Biochemist: An arginine sits on a helix of this target, a YCII-related domain-containing protein from Saccharomycetales, facing a nanobody's CDR3.

The target reads: MSIEWNVIIYDKPGTDRTAVRPTHVANIPESVNKGIVTSVGAIYQDVEKTKFAGSAFHIIANSKDEIIEFLKKDIYYEKGIWDIDSVIAHPIGVACRLPKKMNGVTVDFANL

The starting nanobody reads: EVQLVESGGGLVQAGGSLRLSCVASGITFGDHHLAWYRQPPGNERDWVATILNTKLTYADSVKGRFTVSRDNAKNTLYLQMNSLEPEDTATYYCWDDDYNIWGQGTLVTVSS

Modelled complex:
């Protein structure tokens, strides 16, 4: 049984993801192409998107424990950027989803 | 086809200056988060500088010597490198964070 979750995780205060962000971003297409991640993006403190606050995901998982395990494999966790205790996760019923392309994502939008 | 093309690399004496350019085609930089990385010979790719909307950030090793900027009218990202040191020798890469694409790189060699 496959459940889609709305997931938010925040960065620890005083941390800066900029140096490791390309490693994080480079791993996104694989997670999307495997069907684990169905949406992902950065959360910002400001509407101008000049200050990171964290990350938002939709993740396919059977439990919050699986989501925590997934997040712990990320460079952002490894380098002490993400506050794992900040994770908010709820099952979500997606009513509508518009496509947005990312280099390296191979999902066939013509069949959605 | 989306491409980033770096140019402006070359051989320069220590203490000298170079200006690198990265021109995008197939996408518009606009307000994208953009960065410069470099790969010294035989080493991993290191972060150099980032434009995060209006915020400019730099690696400690280049602060005060390098300046990142962009010119949206020319769809171009720049890196002004001053007071170059032999340790700055590397292939320099442009990265569009929003689209997740790298340029091919431009070689900078700093002689002592």
């Amino acid at each position: 049984m496959s459940i889609e979750w709305n997931v938010i995780i925040y960065d620890k205060p005083g941390t800066d993801r900029t140096a490791v962000r390309p490693t994080h971003v480079a791993n996104i297409p694989e997670s999307v192409n495997k069907g684990i991640v169905t949406s992902v993006g950065a959360i910002y403190q400001d509407v101008e998107k000049t200050k990171f606050a964290g990350s938002a995901f939709h993740i396919i998982a059977n439990s919050k424990d699986e989501i925590i395990e997934f997040l712990k494999k990320d460079i952002y966790y490894e380098k002490g950027i993400w506050d794992i205790d900040s994770v908010i996760a709820h099952p979500i019923g997606v009513a509508c989803r518009l496509p947005k392309k990312m280099n390296g994502v191979t999902v066939d939008f013509a069949n959605l | 086809e989306v491409q980033l093309v770096e140019s402006g690399g070359g051989l320069v004496q220590a203490g000298g200056s170079l200006r690198l350019s990265c021109v995008a085609s197939g996408i518009t930089f606009g307000d994208h988060h953009l960065a410069w990385y470099r790969q010294p010979p035989g080493n991993e790719r290191d972060w150099v500088a980032t434009i995060l909307n209006t915020k400019l950030t730099y690696a400690d090793s280049v602060k005060g010597r390098f300046t990142v900027s962009r010119d949206n009218a020319k769809n171009t990202l720049y890196l002004q490198m001053n007071s170059l040191e032999p340790e700055d020798t590397a292939t320099y890469y442009c990265w569009d964070d929003d689209y997740n694409i790298w340029g091919q790189g431009t070689l900078v060699t700093v002689s002592s």

Structural biologist: That is R21, numbering sequentially along each chain rather than by an antibody scheme. The structures are predictions, and every effect on binding comes from a computed interface score, not an experiment.

The nanobody's D97 forms a salt bridge with R21, while its W95 lies against the target's R21, P22 and V25. Framework residues Y37, W47 and W102 cover the target's T18, A19 and P22. CDR1 and CDR2 reach the target's Y44 and the loop from E48 to F52, and CDR3 also meets its M102 and N103.

Biochemist: What does Y99E do in CDR3?

Structural biologist: By the score, it makes no real difference, so the starting design remains the incumbent, our best so far. Y99 rests on the target's N103 and shares a backbone hydrogen bond with it. Glutamate only grazes N103, so those contacts seem dispensable in this variant.

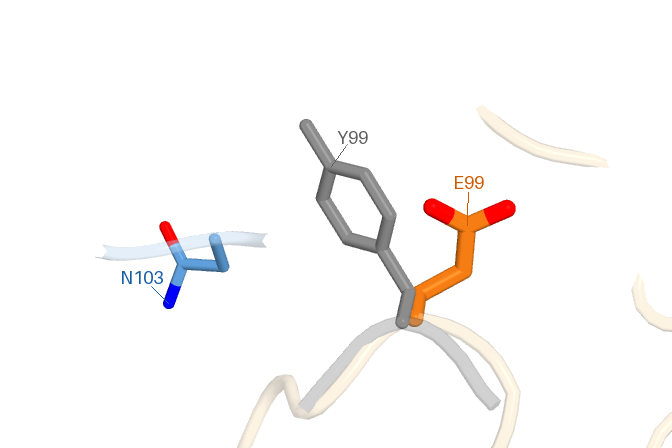
Y99E beside the target's N103, with the old side chain gray, the new one orange and target residues blue. Throughout, dashed lines are the polar contacts of just the one model drawn; the text counts only contacts that most of the models share.

Biochemist: And next door, N100L?

Structural biologist: That is expected to hurt. N100 touches the target's V25 and M102, and its backbone hydrogen-bonds to N103. Leucine keeps only V25. The pose shifts, costing the binder its L52 contact with F52, its W95 contact with R21 and its Y99 hydrogen bond. Extra hydrophobicity alone seems insufficient here.

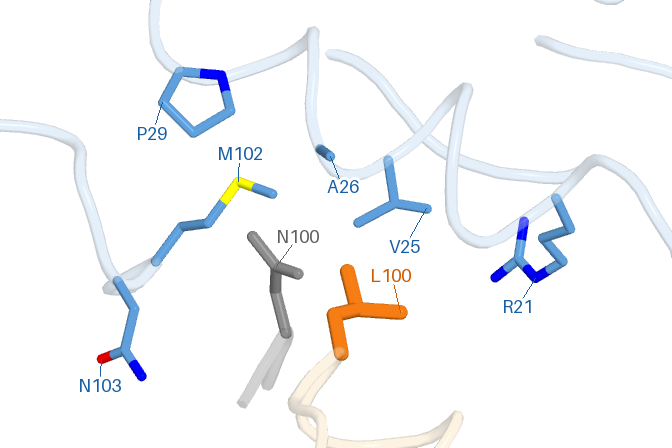
N100L with the target's V25, M102 and N103.

Biochemist: How about H33W/D97W, in CDR1 and CDR3?

Structural biologist: The variant is far inferior by the score. H33 ordinarily lies against the target's Y44 and D97 pairs with R21, but with two tryptophans no reliable binding arrangement emerges. Added bulk or the lost charge could be responsible, and the replacements cannot be judged separately.

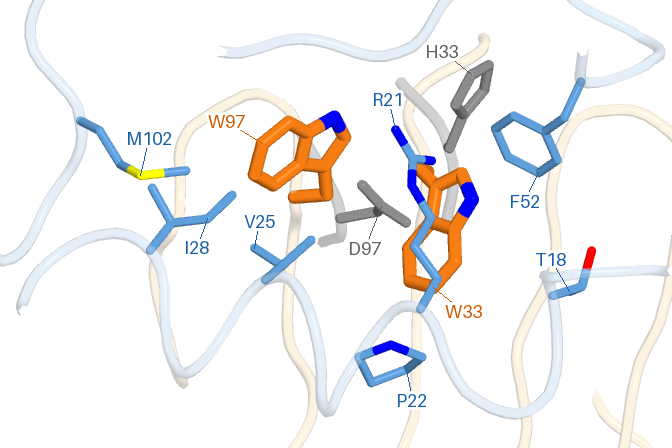
H33W/D97W with target residues including R21, V25 and F52.

Biochemist: What about N53G/N100D?

Structural biologist: Together they are expected to hurt. In CDR2, N53 hydrogen-bonds to the backbone of the target's E48 and touches T50, whereas glycine makes no lasting contact. D100 retains V25 and the bond to N103 but lets go of M102, which the binder's Y99 now touches. Either loss might matter.

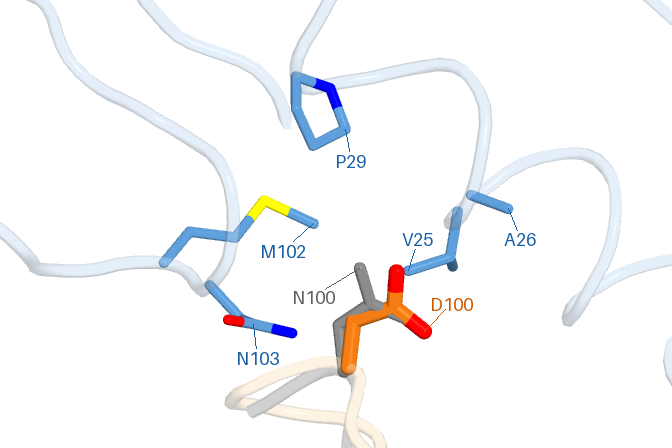
N100D with the target's V25, M102 and N103.

Biochemist: Then H33K?

Structural biologist: This is expected to help, and it becomes the incumbent. Lysine gives up histidine's contact with the target's Y44 and sits near R21, normally an unfavorable meeting of like charges. CDR2 also changes its hold: L52 leaves the target's T50 and F52, N53 loses its hydrogen bond, and K55 gains packing and a salt bridge with E48. The benefit may therefore be indirect, since the lysine's own contacts do not explain it.

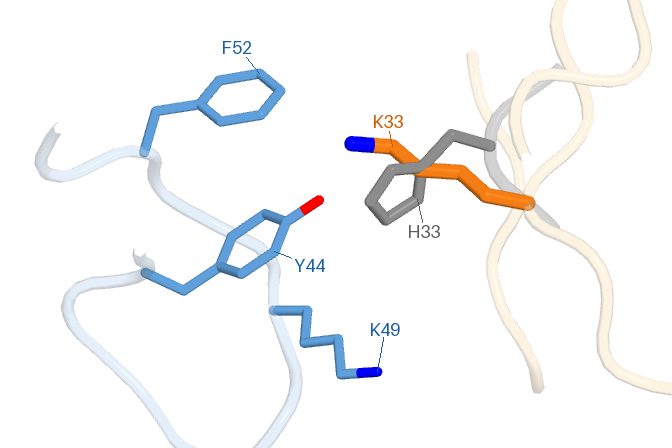
H33K with the target's Y44, K49 and F52.

Biochemist: With K33 in place, what does W95Q/D97G do?

Structural biologist: It is expected to hurt badly. The pair removes both the broad ring covering the target's R21, P22 and V25 and the carboxylate that pairs with R21. The prediction no longer settles on a dependable complex, plausibly because CDR3 loses its grip on that helix.

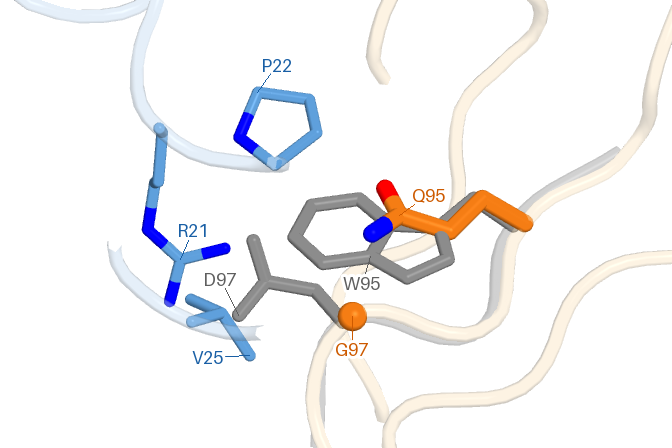
W95Q/D97G with the target's R21, P22 and V25.

Biochemist: And N53R?

Structural biologist: The score is essentially unchanged, and the incumbent stays. In this background, neither asparagine nor arginine touches the target consistently, so the added charge apparently finds no partner. The binder's Y99 picks up a contact with M102, to no evident benefit.

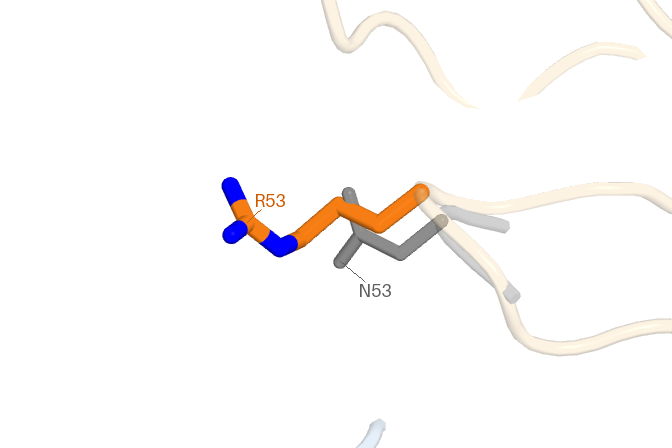
N53R, with no target residue near enough to be drawn.

Biochemist: How does Y99H fare?

Structural biologist: It is inferior by the score, and by a wide margin. Histidine loses tyrosine's packing and backbone hydrogen bond with the target's N103. Yet glutamate loses the same contacts harmlessly in the starting design, so they cannot be the whole explanation. The K33 background may matter.

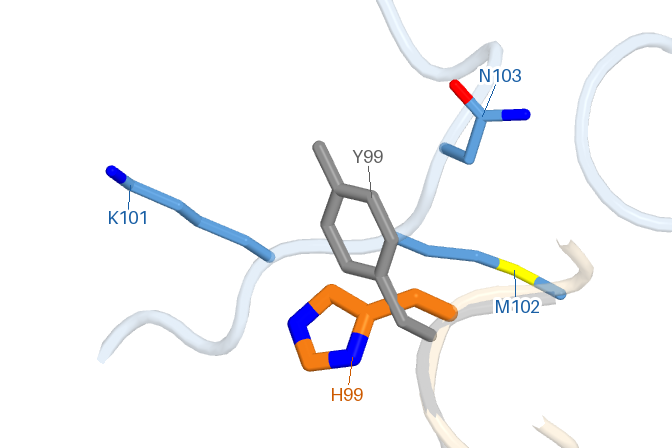
Y99H with the target's K101, M102 and N103.

Biochemist: What about W95M by itself?

Structural biologist: A large loss of binding is expected. Methionine is hydrophobic too, but the complex can no longer be placed with confidence. This variant isolates W95, and suggests that a slender, flexible chain cannot substitute for a flat, rigid ring across the target's R21, P22 and V25.

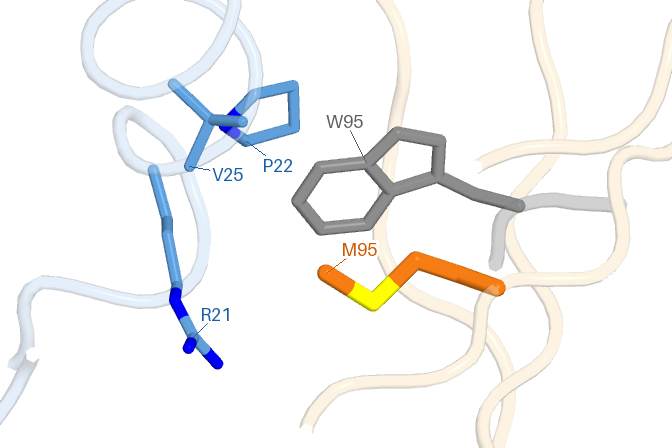
W95M with the target's R21, P22 and V25.

Biochemist: Back in CDR1, K33M?

Structural biologist: The score makes it far inferior. Methionine removes the positive charge near the target's R21 and nestles against Y44 and F52, which looks chemically attractive. These contacts leave the result unexplained.

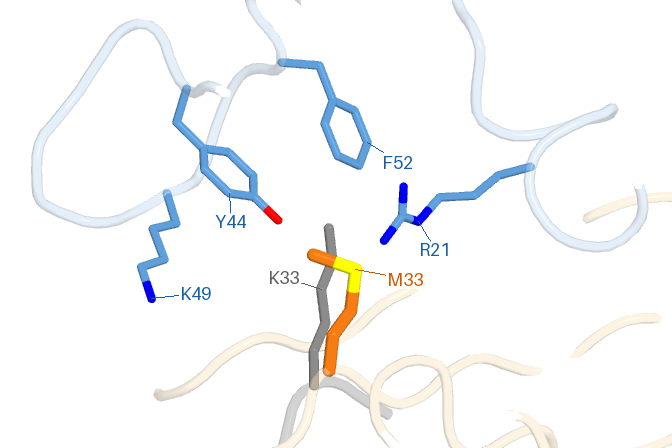
K33M with the target's R21, Y44, K49 and F52.

Biochemist: And D98S/N100R in CDR3?

Structural biologist: That pair is expected to hurt considerably. D98 just brushes the target's K100, and serine has no stable contact. The binder's R100 still reaches V25 and M102 but lacks the hydrogen bond to N103. Meanwhile, K55 loses its salt bridge with E48, and W95 leaves R21 and V25. Making CDR3 more positive near the target's R21 and K100 may disturb its seating.

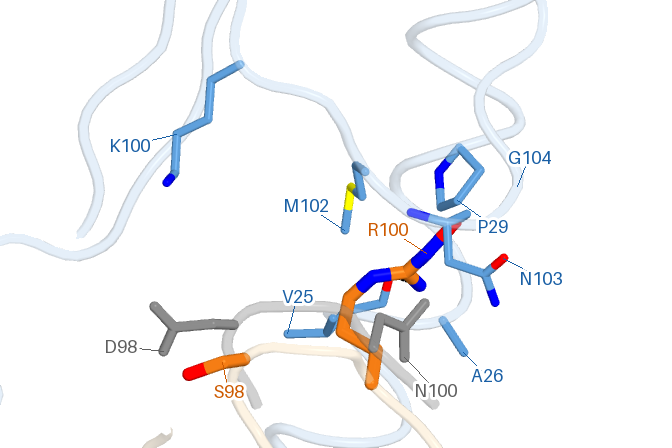
D98S/N100R with target residues including V25, K100, M102 and N103.

Biochemist: What does L52V/N100F give?

Structural biologist: A variant superior by the score, which takes over as incumbent. L52 rests on the target's K49, while the shorter valine only skims E48, K49 and T50. Phenylalanine keeps V25 and M102 without the bond to N103, and its ring plausibly suits these nonpolar partners. D97 now packs against R21 in place of W95, and K33 is no longer close to that arginine, though the K55 salt bridge goes. Neither replacement can take sole credit.

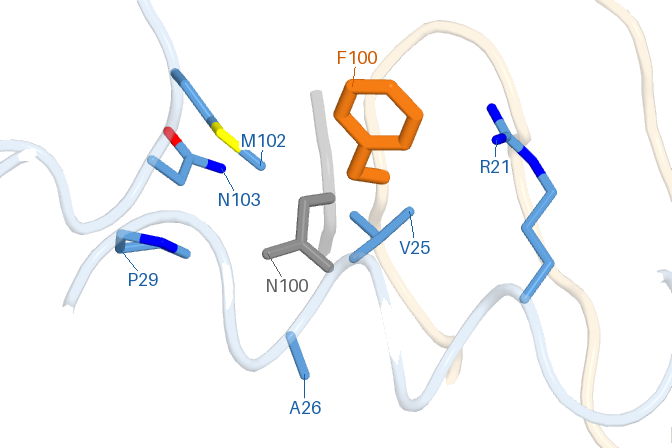
N100F with the target's R21, V25, M102 and N103.

Biochemist: From there, K33L/K55S?

Structural biologist: It is expected to hurt. K33 lightly touches the target's Y44, K49 and F52, and leucine keeps only a glancing contact with F52. Serine gives up K55's packing on T50. The long lysines may help by reaching that loop, but their shares cannot be separated here.

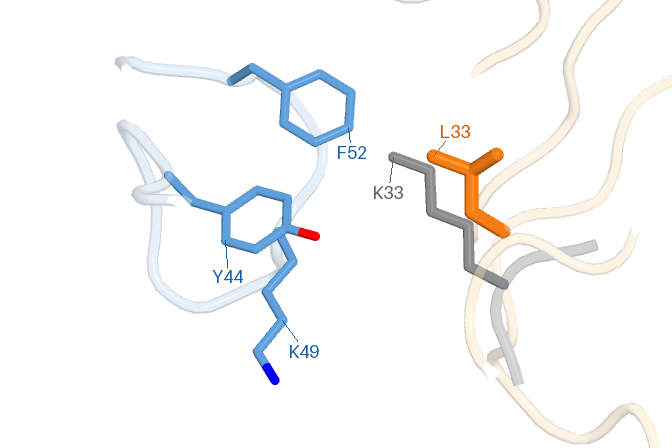
K33L with the target's Y44, K49 and F52.

Biochemist: How about N53Y/F100L?

Structural biologist: The score ranks it inferior. Tyrosine turns a faint contact with the target's E48 into real packing, but leucine holds V25 without M102, just as in N100L. The binder's W95 moves from P22 to V25, Y37 leaves A19, and D97 gains a hydrogen bond to Y44. The new contacts apparently do not repay the losses.

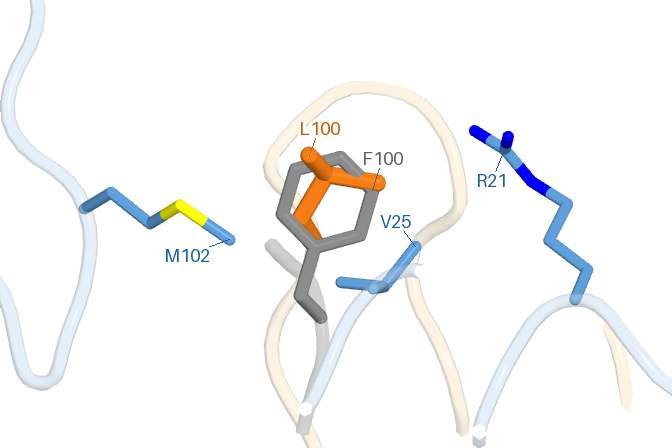
F100L with the target's R21, V25 and M102.

Biochemist: And F100W?

Structural biologist: It is expected to hurt greatly. Tryptophan keeps the target's V25 and M102 and adds R21, I28, V40 and G41. The binder also gains hydrogen bonds from D97 to Y44 and from D98's backbone to K100. However, Y37 leaves A19, W95 trades P22 for V25, and D97 stops packing on R21. The larger ring probably displaces its neighbors from the helix, so a broader footprint need not mean a better fit.

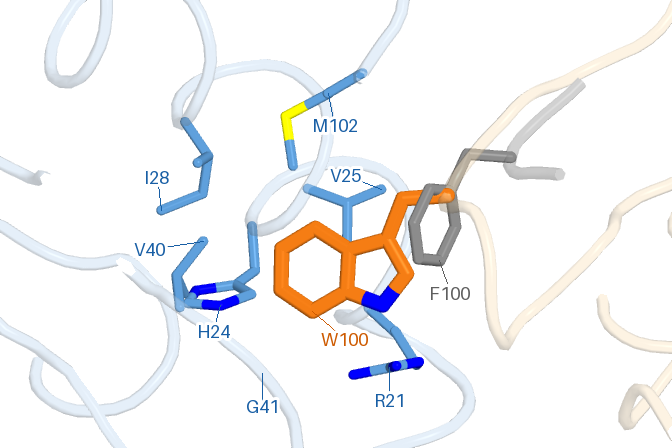
F100W with the target's R21, V25, I28, V40, G41 and M102.

Biochemist: What happens with N53D/D97N?

Structural biologist: By the score it is far inferior, with no trustworthy placement of the nanobody. N53D puts a negative charge where asparagine grazes the target's E48, and D97N neutralizes the partner of R21 while keeping its shape. Repulsion, the missing salt bridge or both could be the cause.

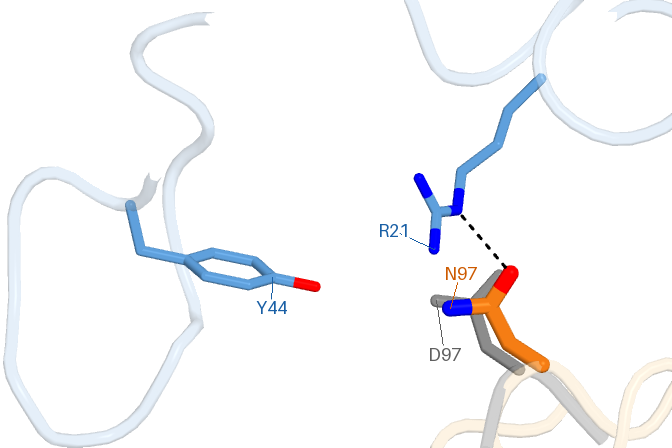
D97N with the target's R21 and Y44.

Biochemist: Which design is best overall?

Structural biologist: H33K/L52V/N100F, which is far superior to the start by the score and has a confidently predicted interface.

Its sequence is: EVQLVESGGGLVQAGGSLRLSCVASGITFGDHKLAWYRQPPGNERDWVATIVNTKLTYADSVKGRFTVSRDNAKNTLYLQMNSLEPEDTATYYCWDDDYFIWGQGTLVTVSS

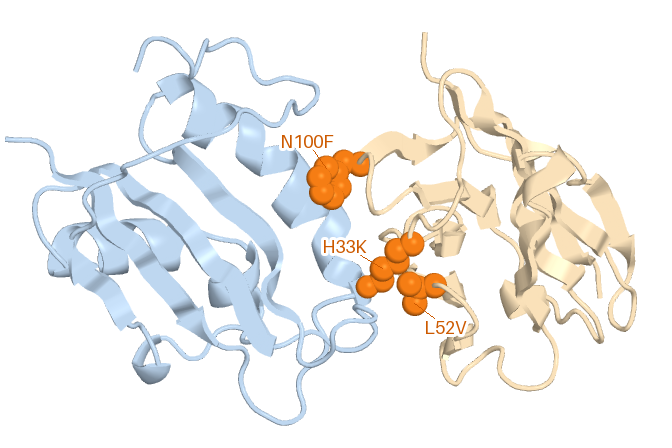
The whole final complex, with the target pale blue, the binder pale orange and side chains that differ from the start as orange spheres.

Biochemist: So what does this target want from a binder?

Structural biologist: The predictions favor aromatic cover for the target's stretch from T18 to V25. The binder's Y37 hydrogen-bonds to the T18 backbone and touches A19 and P22, W47 covers T18 and A19, and W95 and W102 lie on P22. Of these, only W95 is varied, and it appears to need its ring.

They also favor aspartate at binder position 97, opposite R21. Every variant lacking it loses a reliable pose, although each carries a second replacement. Phenylalanine at 100, alongside valine at 52, suits the target's V25 and M102. Lysine is preferred at 33 for unclear reasons, and K55 supplies contact with T50.

The predictions argue against methionine at 33 or 95, histidine at 99, and leucine or tryptophan at 100, and more generally against gaining contacts at the expense of the fit around the target's A19, R21 and P22.